A tryptophan in a surface loop is the most distinctive residue of this site on a eukaryotic thioredoxin-like protein. Its broad indole ring offers both a nonpolar face and a hydrogen-bond donor. The binder is a 66-residue miniprotein with three helices.

Target sequence: MSYMLSHLENGYQVDQAILSEEDRVVVIRFGHDWDPMCMKMDEVLYNIAEKVKNFAVIYLVDITKVPDFNKMYELYDPCTVMFFFRNKHIMIDLGTGNNNKINWTLEDKQEMIDIIETVYRGARKGREVFSYTGSTGGGLSTRMQDNEFWKSIH

Starting binder sequence: MRRRLSDEEQDEITREQLEEIRGDEEIFQAFVREARESLRKAEAAGDDYGREQARNARAALELAEE

Here is the predicted structure of the unmutated complex.
């Protein structure tokens, strides 16, 4: 389903996509359309895109064509999903020890919607950091970067 | 929770995707073009990450030719 989603073709387009959304979460899948893990993730993303359109926008980025972010975000996995809101990288504690990104295939469409919605609601309320504990039955929450942490990453 | 897919599992996923896109020449050729570019760059890199990328890109191209 990768071919049905919007692609960003260079680092400038990535920066502009992240900057251009004032009221929606920018969801970016970094990887390759030909990679099997990306294929599985993109199917989930495609199937939910309409459901989340009021509070999120989804883009795909090929990390060979657009290598600009690879070192900064440690994009060394086959598939990586990251969230941005109002030009800030949003960190999410998903119980994996890596709060910067989703680097596994999340096959549950409703869980992906819940994560994006949690990011959106938390990001709109400010800089607090929240945790999401998905399939463990914990509450949904999102952590926001504070200004100092955000400056140190970007 | 991150599980590595076996080569066989990855190839089956790729075959299924190729079956969906083979009927659209523009989409199929874009898939092939991106995999070729990735393979070329991965082989030039010469590190462990580049070797893994090259395996996956090469497998995608070989399956596209089936």
């Amino acid at each position: 389903m990768s071919y049905m989603l919007s692609h960003l073709e260079n680092g400038y387009q990535v920066d502009q996509a992240i900057l251009s959304e004032e009221d929606r979460v920018v969801v970016i899948r970094f990887g390759h359309d030909w990679d099997p893990m990306c294929m599985k993730m993109d199917e989930v993303l495609y199937n939910i895109a309409e459901k989340v359109k009021n509070f999120a926008v989804i883009y795909l980025v090929d990390i060979t064509k657009v290598p600009d972010f690879n070192k900064m975000y440690e994009l060394y996995d086959p598939c990586t999903v990251m969230f941005f809101f109002r030009n800030k990288h949003i960190m999410i504690d998903l119980g994996t020890g890596n709060n910067n990104k989703i680097n596994w295939t999340l096959e549950d469409k409703q869980e992906m919607i819940d994560i994006i919605e949690t990011v959106y609601r938390g990001a709109r309320k400010g800089r607090e950091v929240f945790s999401y504990t998905g399939s463990t039955g914990g509450g949904l929450s999102t952590r926001m970067q504070d200004n100092e942490f955000w400056k140190s990453i970007h | 929770m991150r599980r590595r897919l076996s080569d066989e599992e990855q190839d089956e996923i790729t075959r299924e995707q190729l079956e969906e896109i083979r009927g659209d020449e523009e989409i199929f050729q874009a898939f092939v073009r991106e995999a070729r570019e990735s393979l070329r760059k991965a082989e030039a890199a010469g590190d462990d990450y580049g070797r893994e990328q090259a395996r996956n890109a090469r497998a995608a191209l070989e399956l596209a030719e089936e």

All structures here are predicted, and every verdict on binding is computed from their interfaces rather than measured.

The tryptophan is the target's W34. In the starting model, the binder's helices 2 and 3 gather around it, while helix 1 lies against a target helix bearing P36, M39 and K40. Each design below makes one or more swaps in the reference, meaning the best binder so far, and is compared with it. Swaps always refer to binder positions.

## Design 1: I13N

Swapping I13N in helix 1 makes predicted affinity fall sharply. The isoleucine rests against the target's P36, M39 and K40, and with asparagine the binder can no longer be placed with confidence. Proline, methionine and the stem of a lysine form a largely nonpolar surface, which probably gives an amide little in return for shedding its water. The starting binder remains the reference.

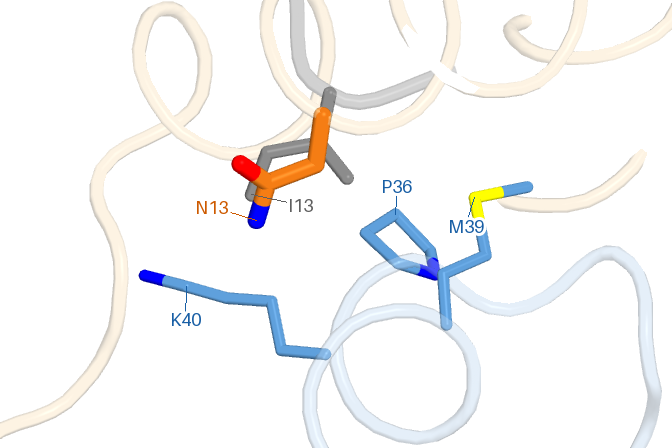
I13N beside the target's P36, M39 and K40, with the old side chain in gray, the new one in orange and target residues in blue. Here and below, any dashes link polar atoms that lie close in one sampled model; a bond that most other predictions lack is treated as absent in the text.

## Design 2: F31V

F31V, in helix 2, is predicted to diminish binding greatly. The phenylalanine spans the target's W34 and M39, whereas valine reaches only W34. The binder's I13 also loses M39, and its N56 loses W34. Valine is still hydrophobic, so the likely problem is that it leaves empty space where the ring supported the surrounding packing. F31 stays.

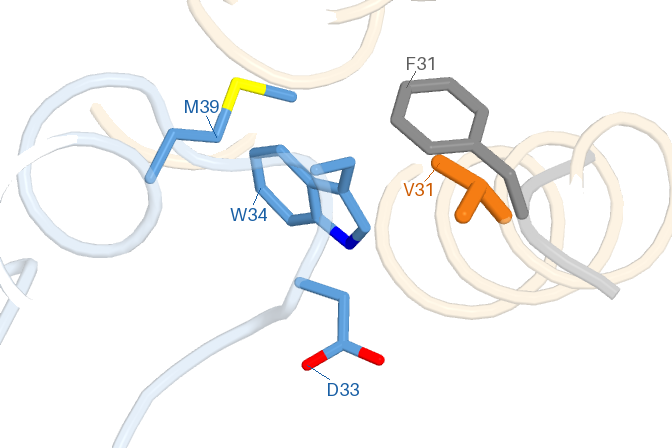
F31V with the target's D33, W34 and M39.

## Design 3: E34K

With E34K, also in helix 2, predicted affinity rises. The glutamate sits near the target's D62, where the negative charges should repel. Lysine removes that conflict and forms a salt bridge with the target's D33, while the binder's S38 gains hydrogen bonds to H32 and T64. A positive side chain appears to suit this acidic stretch, and the design becomes the reference.

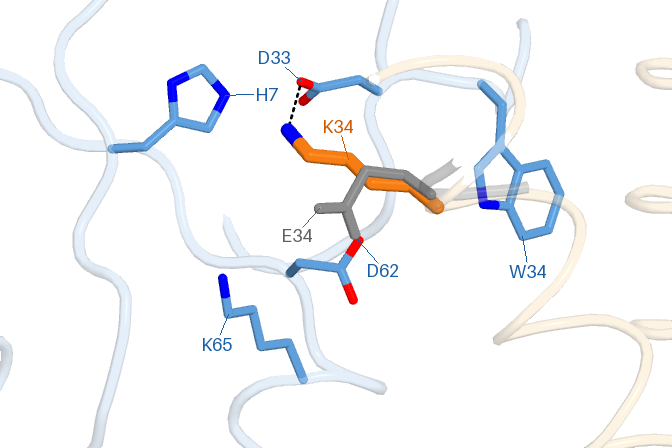
E34K among the target's H7, D33, W34, D62 and K65.

## Design 4: A35L

A35L, the next position along helix 2, brings a large drop in predicted affinity. Both side chains touch the target's W34, but with leucine the binder's S38 loses its hydrogen bonds to H32 and T64. A new bond from the binder's Y49 to the target's L75 backbone does not compensate. Leucine is probably too bulky for the helix to sit closely against the indole, and A35 is kept.

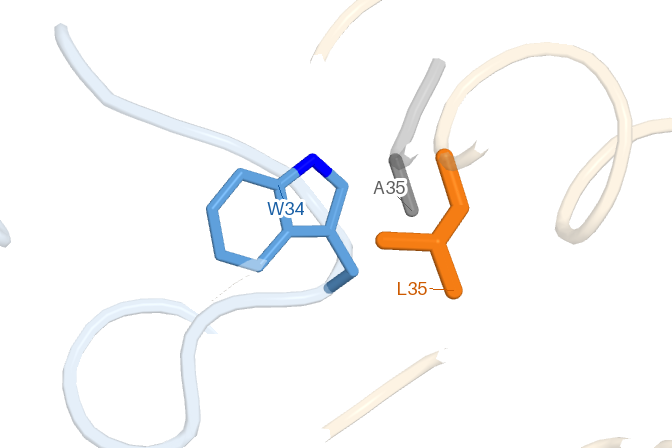
A35L against the target's W34.

## Design 5: Q17Y

The helix 1 swap Q17Y is predicted to boost binding. Glutamine touches the target's M39, and tyrosine covers P36 as well, a reasonable fit since aromatic rings stack well on proline.

The binder also shifts. Its Q10 leaves P36, and its I13 and T14 leave M39. In the N-terminal loop, its R2 gains a salt bridge with the target's E111 and meets L94, hydrogen bonding to that residue's backbone. The benefit may therefore come from the new pose as well as the ring. This design is the new reference.

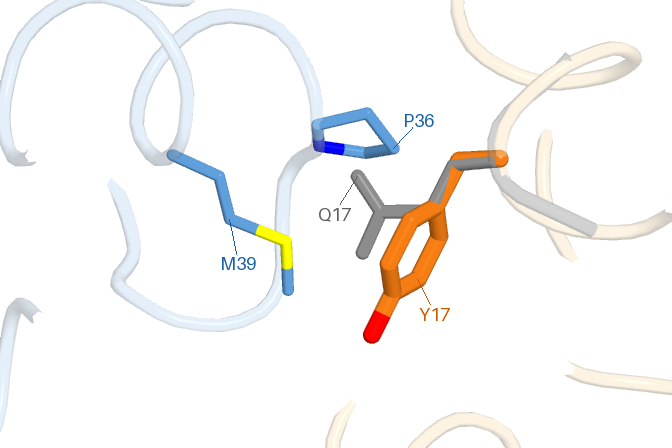
Q17Y with the target's P36 and M39, the old binder laid onto the new pose.

## Design 6: I13D

Predicted affinity plunges with I13D. In the reference, the isoleucine now lies against the target's P36, M37 and K40, and aspartate leaves the model without a reliable binding position. The nearby lysine might seem a good partner for an acid, but the result echoes I13N and suggests that this spot needs a nonpolar side chain. The swap is dropped.

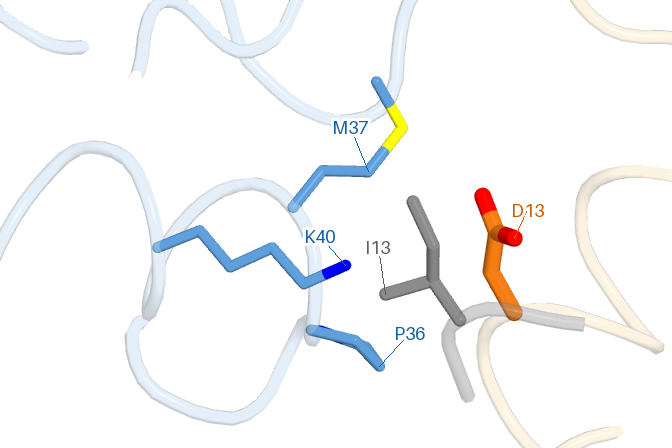
I13D near the target's P36, M37 and K40.

## Design 7: A42G

A42G, in helix 2, is predicted to weaken binding severely. Alanine only grazes the target's T64, and glycine makes no consistent contact. Far away, the binder's R2 loses L94 and its R4 loses D77. So light a contact at position 42 hardly explains the result. Glycine's flexibility may instead destabilize the helix and disturb how the binder sits. The reference keeps A42.

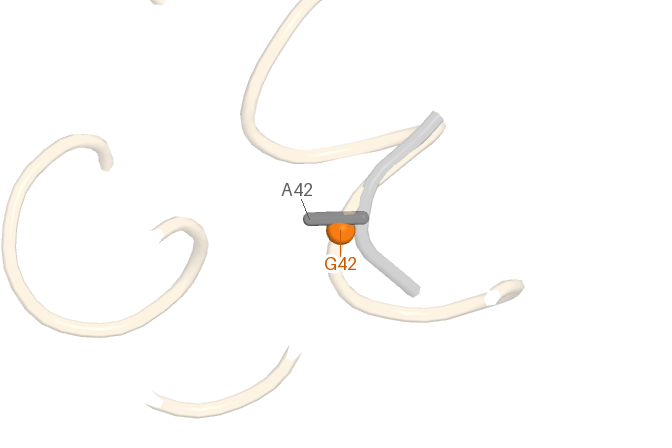
A42G, with the old binder laid onto the new pose and no target residue close enough to be drawn.

## Design 8: I13V and E52M

Together, I13V in helix 1 and E52M in helix 3 raise predicted affinity. Position 13 trades the target's P36 and K40 for W150 while keeping M37, so valine still finds nonpolar company. At position 52, glutamate touches the target's Y76, and methionine reaches both Y76 and D77 without bringing a negative charge to that aspartate.

The binder's Y17 also gains W150 and a hydrogen bond to H154. In exchange, its Q53 and N56 lose hydrogen bonds, its A60 leaves W34, and its E16 comes near the target's like-charged D146. Neither swap can be credited alone, and both enter the reference.

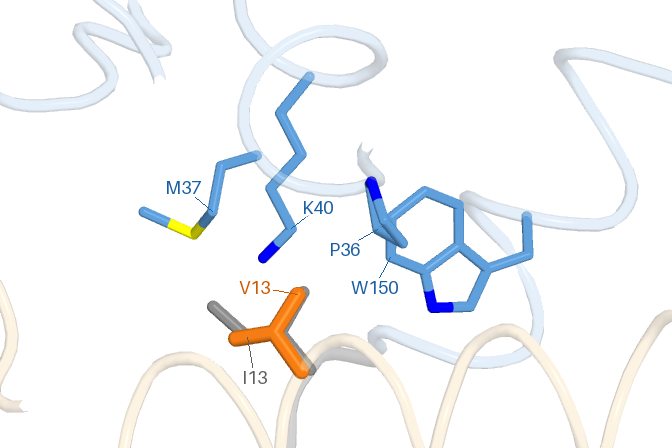
I13V with the target's P36, M37, K40 and W150, the old binder laid onto the new pose.

## Design 9: A35V

A35V leaves predicted affinity about the same. Valine touches the target's W34 just as alanine does, although the binder's K34 loses its own contact with that ring. Read alongside A35L, this suggests room for a little extra bulk but not for leucine's longer reach. With nothing gained, the reference retains alanine.

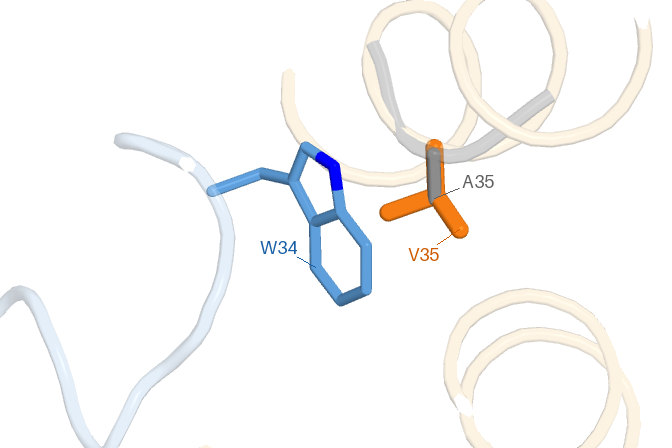
A35V against the target's W34.

## Design 10: E20N

Predicted affinity holds steady with E20N in helix 1. Glutamate and asparagine both lie against the target's N147 and W150. The contact survives a shorter, neutral side chain, so it seems not to depend on the charge. The reference is unchanged.

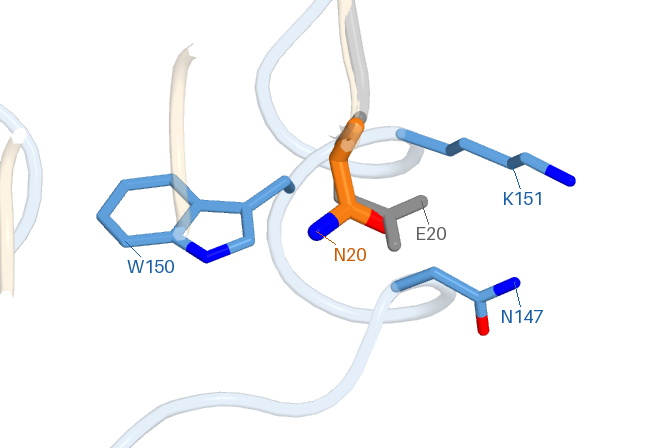
E20N beside the target's N147, W150 and K151.

## Design 11: E16D and K41M

Pairing E16D in helix 1 with K41M in helix 2 makes no clear difference to predicted binding. Aspartate gains a salt bridge with the target's R143 but, like glutamate, stays near the negative D146. Methionine keeps lysine's contact with the target's T64 and adds K65. These extra contacts may be worth little, or the swaps may offset each other. Neither is carried forward.

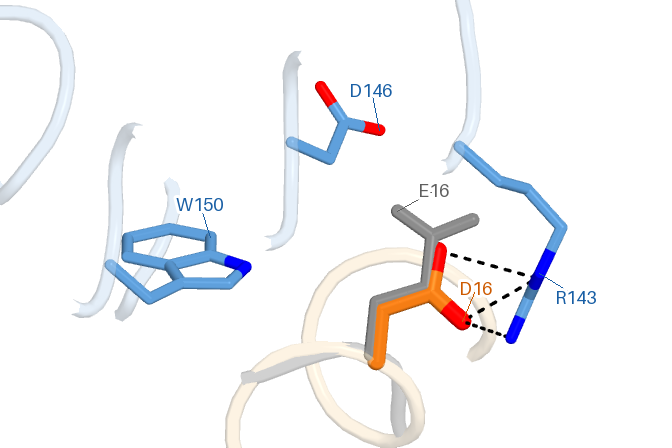
E16D with the target's R143, D146 and W150.

## Design 12: F31Y

Predicted affinity falls with F31Y. Either ring touches the target's W34, but with tyrosine the binder's V13 and Y17 both lose W150, and its E16 moves away from D146. The added hydroxyl may be hard to accommodate, nudging helix 1 off the target. Together with F31V, this points to a position that wants both the size and the nonpolar edge of phenylalanine, which stays.

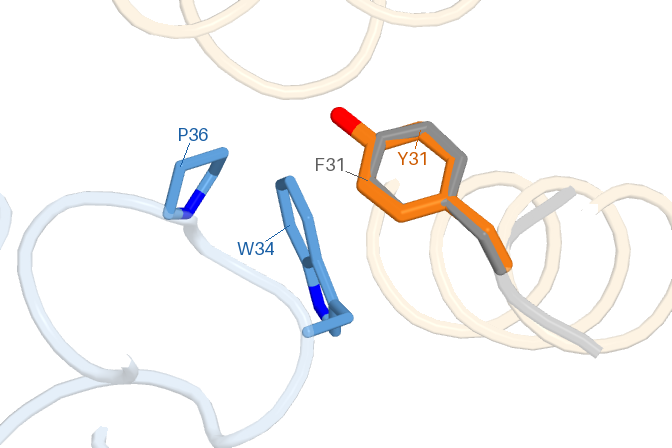
F31Y near the target's W34 and P36.

## Design 13: E16A

E16A is predicted to bind about as well as the reference. Alanine removes the negative charge near the target's D146 and just brushes W150, while the backbone of the binder's M1 gains a hydrogen bond to the target's W104. The apparent repulsion seems to cost little, perhaps because water or the target's nearby R143 softens it. E16 is retained.

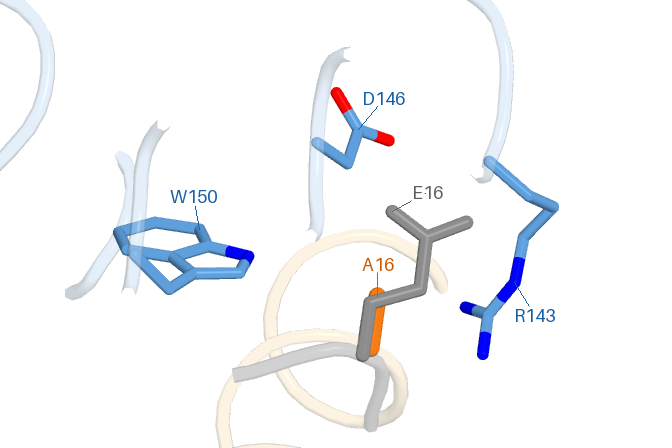
E16A with the target's R143, D146 and W150.

## Design 14: A35G

A35G is predicted to diminish binding drastically. Alanine's methyl group sits against the target's W34, and glycine hardly reaches the ring. A new contact between the binder's V13 and the target's P36 does not rescue it. Lost packing and a more flexible helix could both contribute. Position 35 thus seems to have a narrow size range, spanning alanine and valine, and A35 remains.

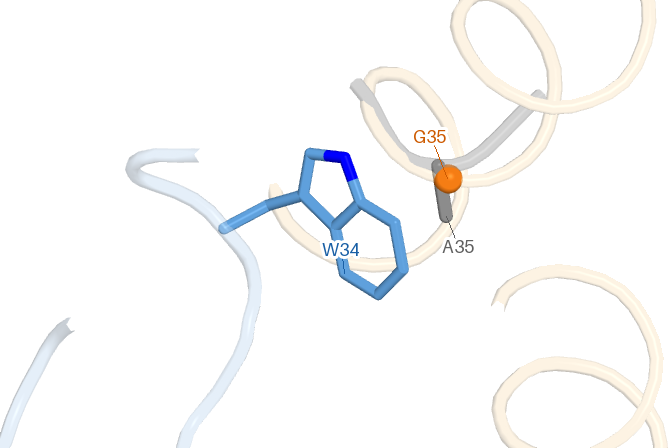
A35G next to the target's W34.

## Design 15: Y49W

The helix 3 swap Y49W lowers predicted affinity. Tyrosine nestles among the target's N70, K71, E74, L75 and Y76, hydrogen bonding to Y76. Tryptophan keeps N70 and Y76 and bonds to the L75 backbone, but gives up K71 and E74 for I63 and T64.

The binder's Q53 then loses its snug fit against H32 and I63 and its hydrogen bond to T64, bonding instead to H32 and the Y76 backbone. The larger ring probably intrudes on this neighbor's space. The swap is not kept.

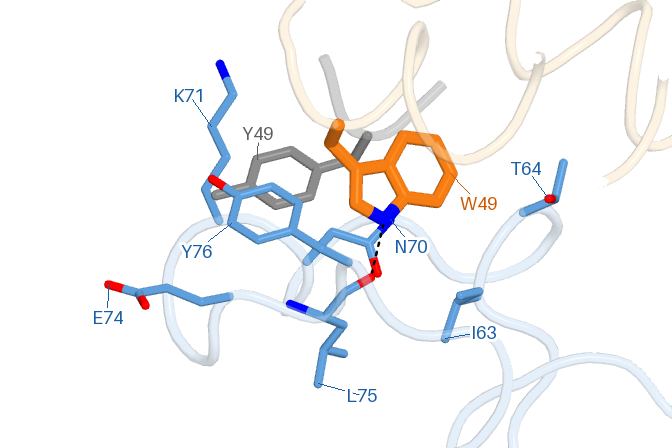
Y49W among the target's I63, T64, N70, K71, E74, L75 and Y76.

## Design 16: M1R

At the binder's N-terminus, M1R has no appreciable effect on predicted affinity. Methionine only skims the target's W104, and arginine finds no lasting partner. The binder's E16 also drifts from the target's D146. A probably mobile chain end has little to gain or lose, and the reference stands.

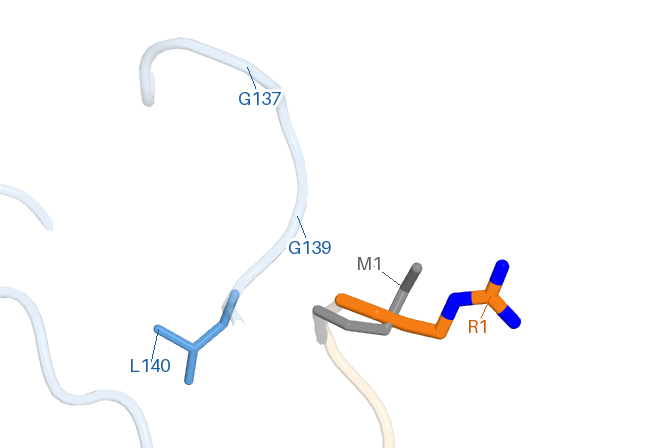
M1R near the target's G137, G139 and L140.

## Design 17: Y49F

With Y49F, predicted affinity is essentially unchanged. Phenylalanine preserves tyrosine's contacts with the target's N70, K71, E74, L75 and Y76, losing only the hydrogen bond to Y76. Given the result for tryptophan, the fit of a single ring appears to matter more than the hydroxyl. Y49 stays in the reference.

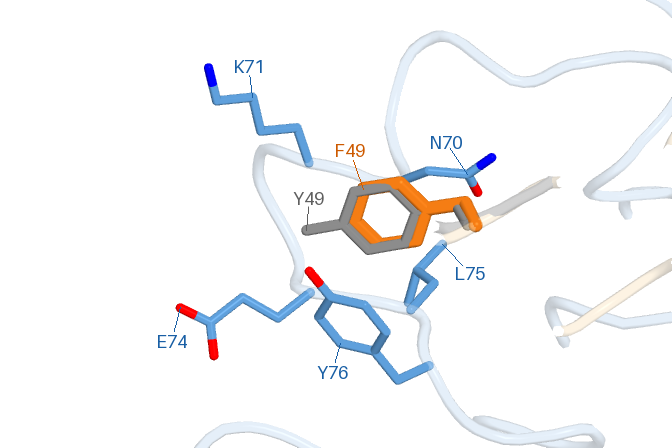
Y49F among the target's N70, K71, E74, L75 and Y76.

## Design 18: M52L

M52L neither raises nor lowers predicted affinity to any clear degree. Leucine keeps methionine's contact with the target's Y76 but not with D77. Elsewhere, the binder's M1 backbone bonds to W104 and its E16 moves away from D146. Either nonpolar side chain seems adequate beside the tyrosine, and M52 is kept.

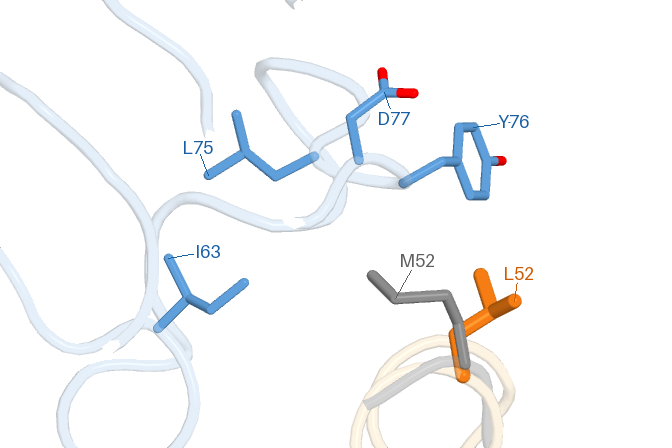
M52L with the target's I63, L75, Y76 and D77.

## Design 19: A57N

A57N, in helix 3, causes a steep fall in predicted affinity. Alanine fits against the target's W34, while the larger asparagine scarcely touches it. The binder's V13 and Y17 lose W150, with V13 gaining P36 and E16 leaving D146. A polar amide probably cannot fit this tight nonpolar space without displacing the binder. The swap is rejected.

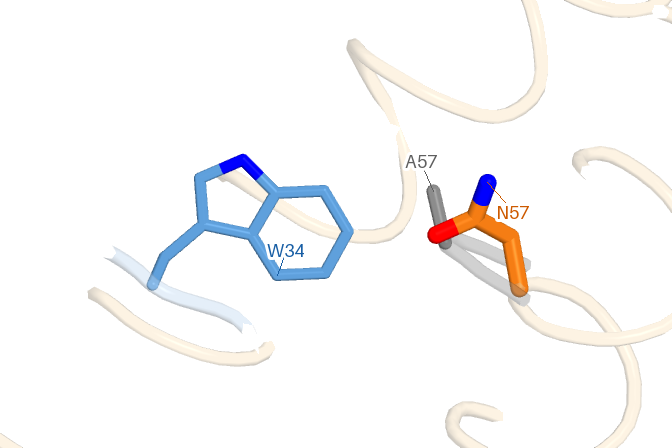
A57N beside the target's W34.

## The best design and what the target favors

Design 8 is the best overall, carrying E34K, Q17Y, I13V and E52M. Its interface is modelled with confidence, and its predicted affinity is far above that of the starting binder.

Best binder sequence: MRRRLSDEEQDEVTREYLEEIRGDEEIFQAFVRKARESLRKAEAAGDDYGRMQARNARAALELAEE

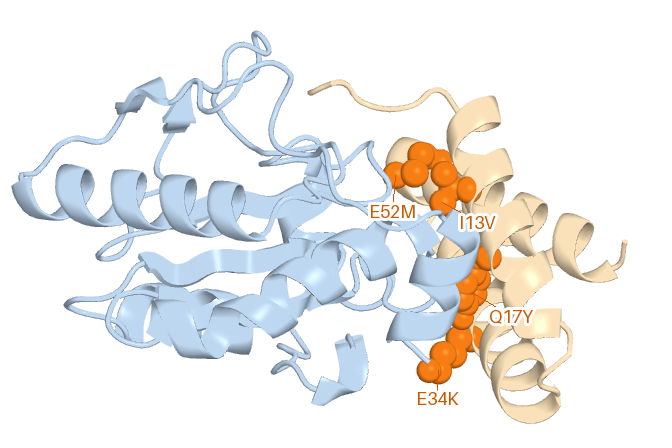
The whole final complex, with the target in pale blue, the binder in pale orange and the side chains that differ from the start as orange spheres.

The predictions favor a close, nonpolar fit around the target's W34. On the binder, that means phenylalanine at 31, alanine or valine at 35, and alanine at 57, with S38 supplying hydrogen bonds to the target's H32 and W34. Lysine is preferred to glutamate at binder position 34, which faces an acidic stretch.

On helix 1, they favor a branched hydrophobic residue at 13, near the target's M37 and W150, and tyrosine at 17, spanning P36, M39, W150 and H154. On helix 3, tyrosine or phenylalanine at 49 suits the target's surface from N70 to Y76, and methionine or leucine at 52 serves beside Y76. The binder's R2 and R4 form salt bridges with the target's E111 and D77, though their worth is untested. Binder positions 1, 16, 20 and 41 appear tolerant of the swaps tried.

The predictions argue against polar or acidic residues at 13, valine or tyrosine at 31, leucine at 35, glycine at 35 or 42, tryptophan at 49 and asparagine at 57. Above all, they favor side chains that fit the available space without pushing their neighbors off the target.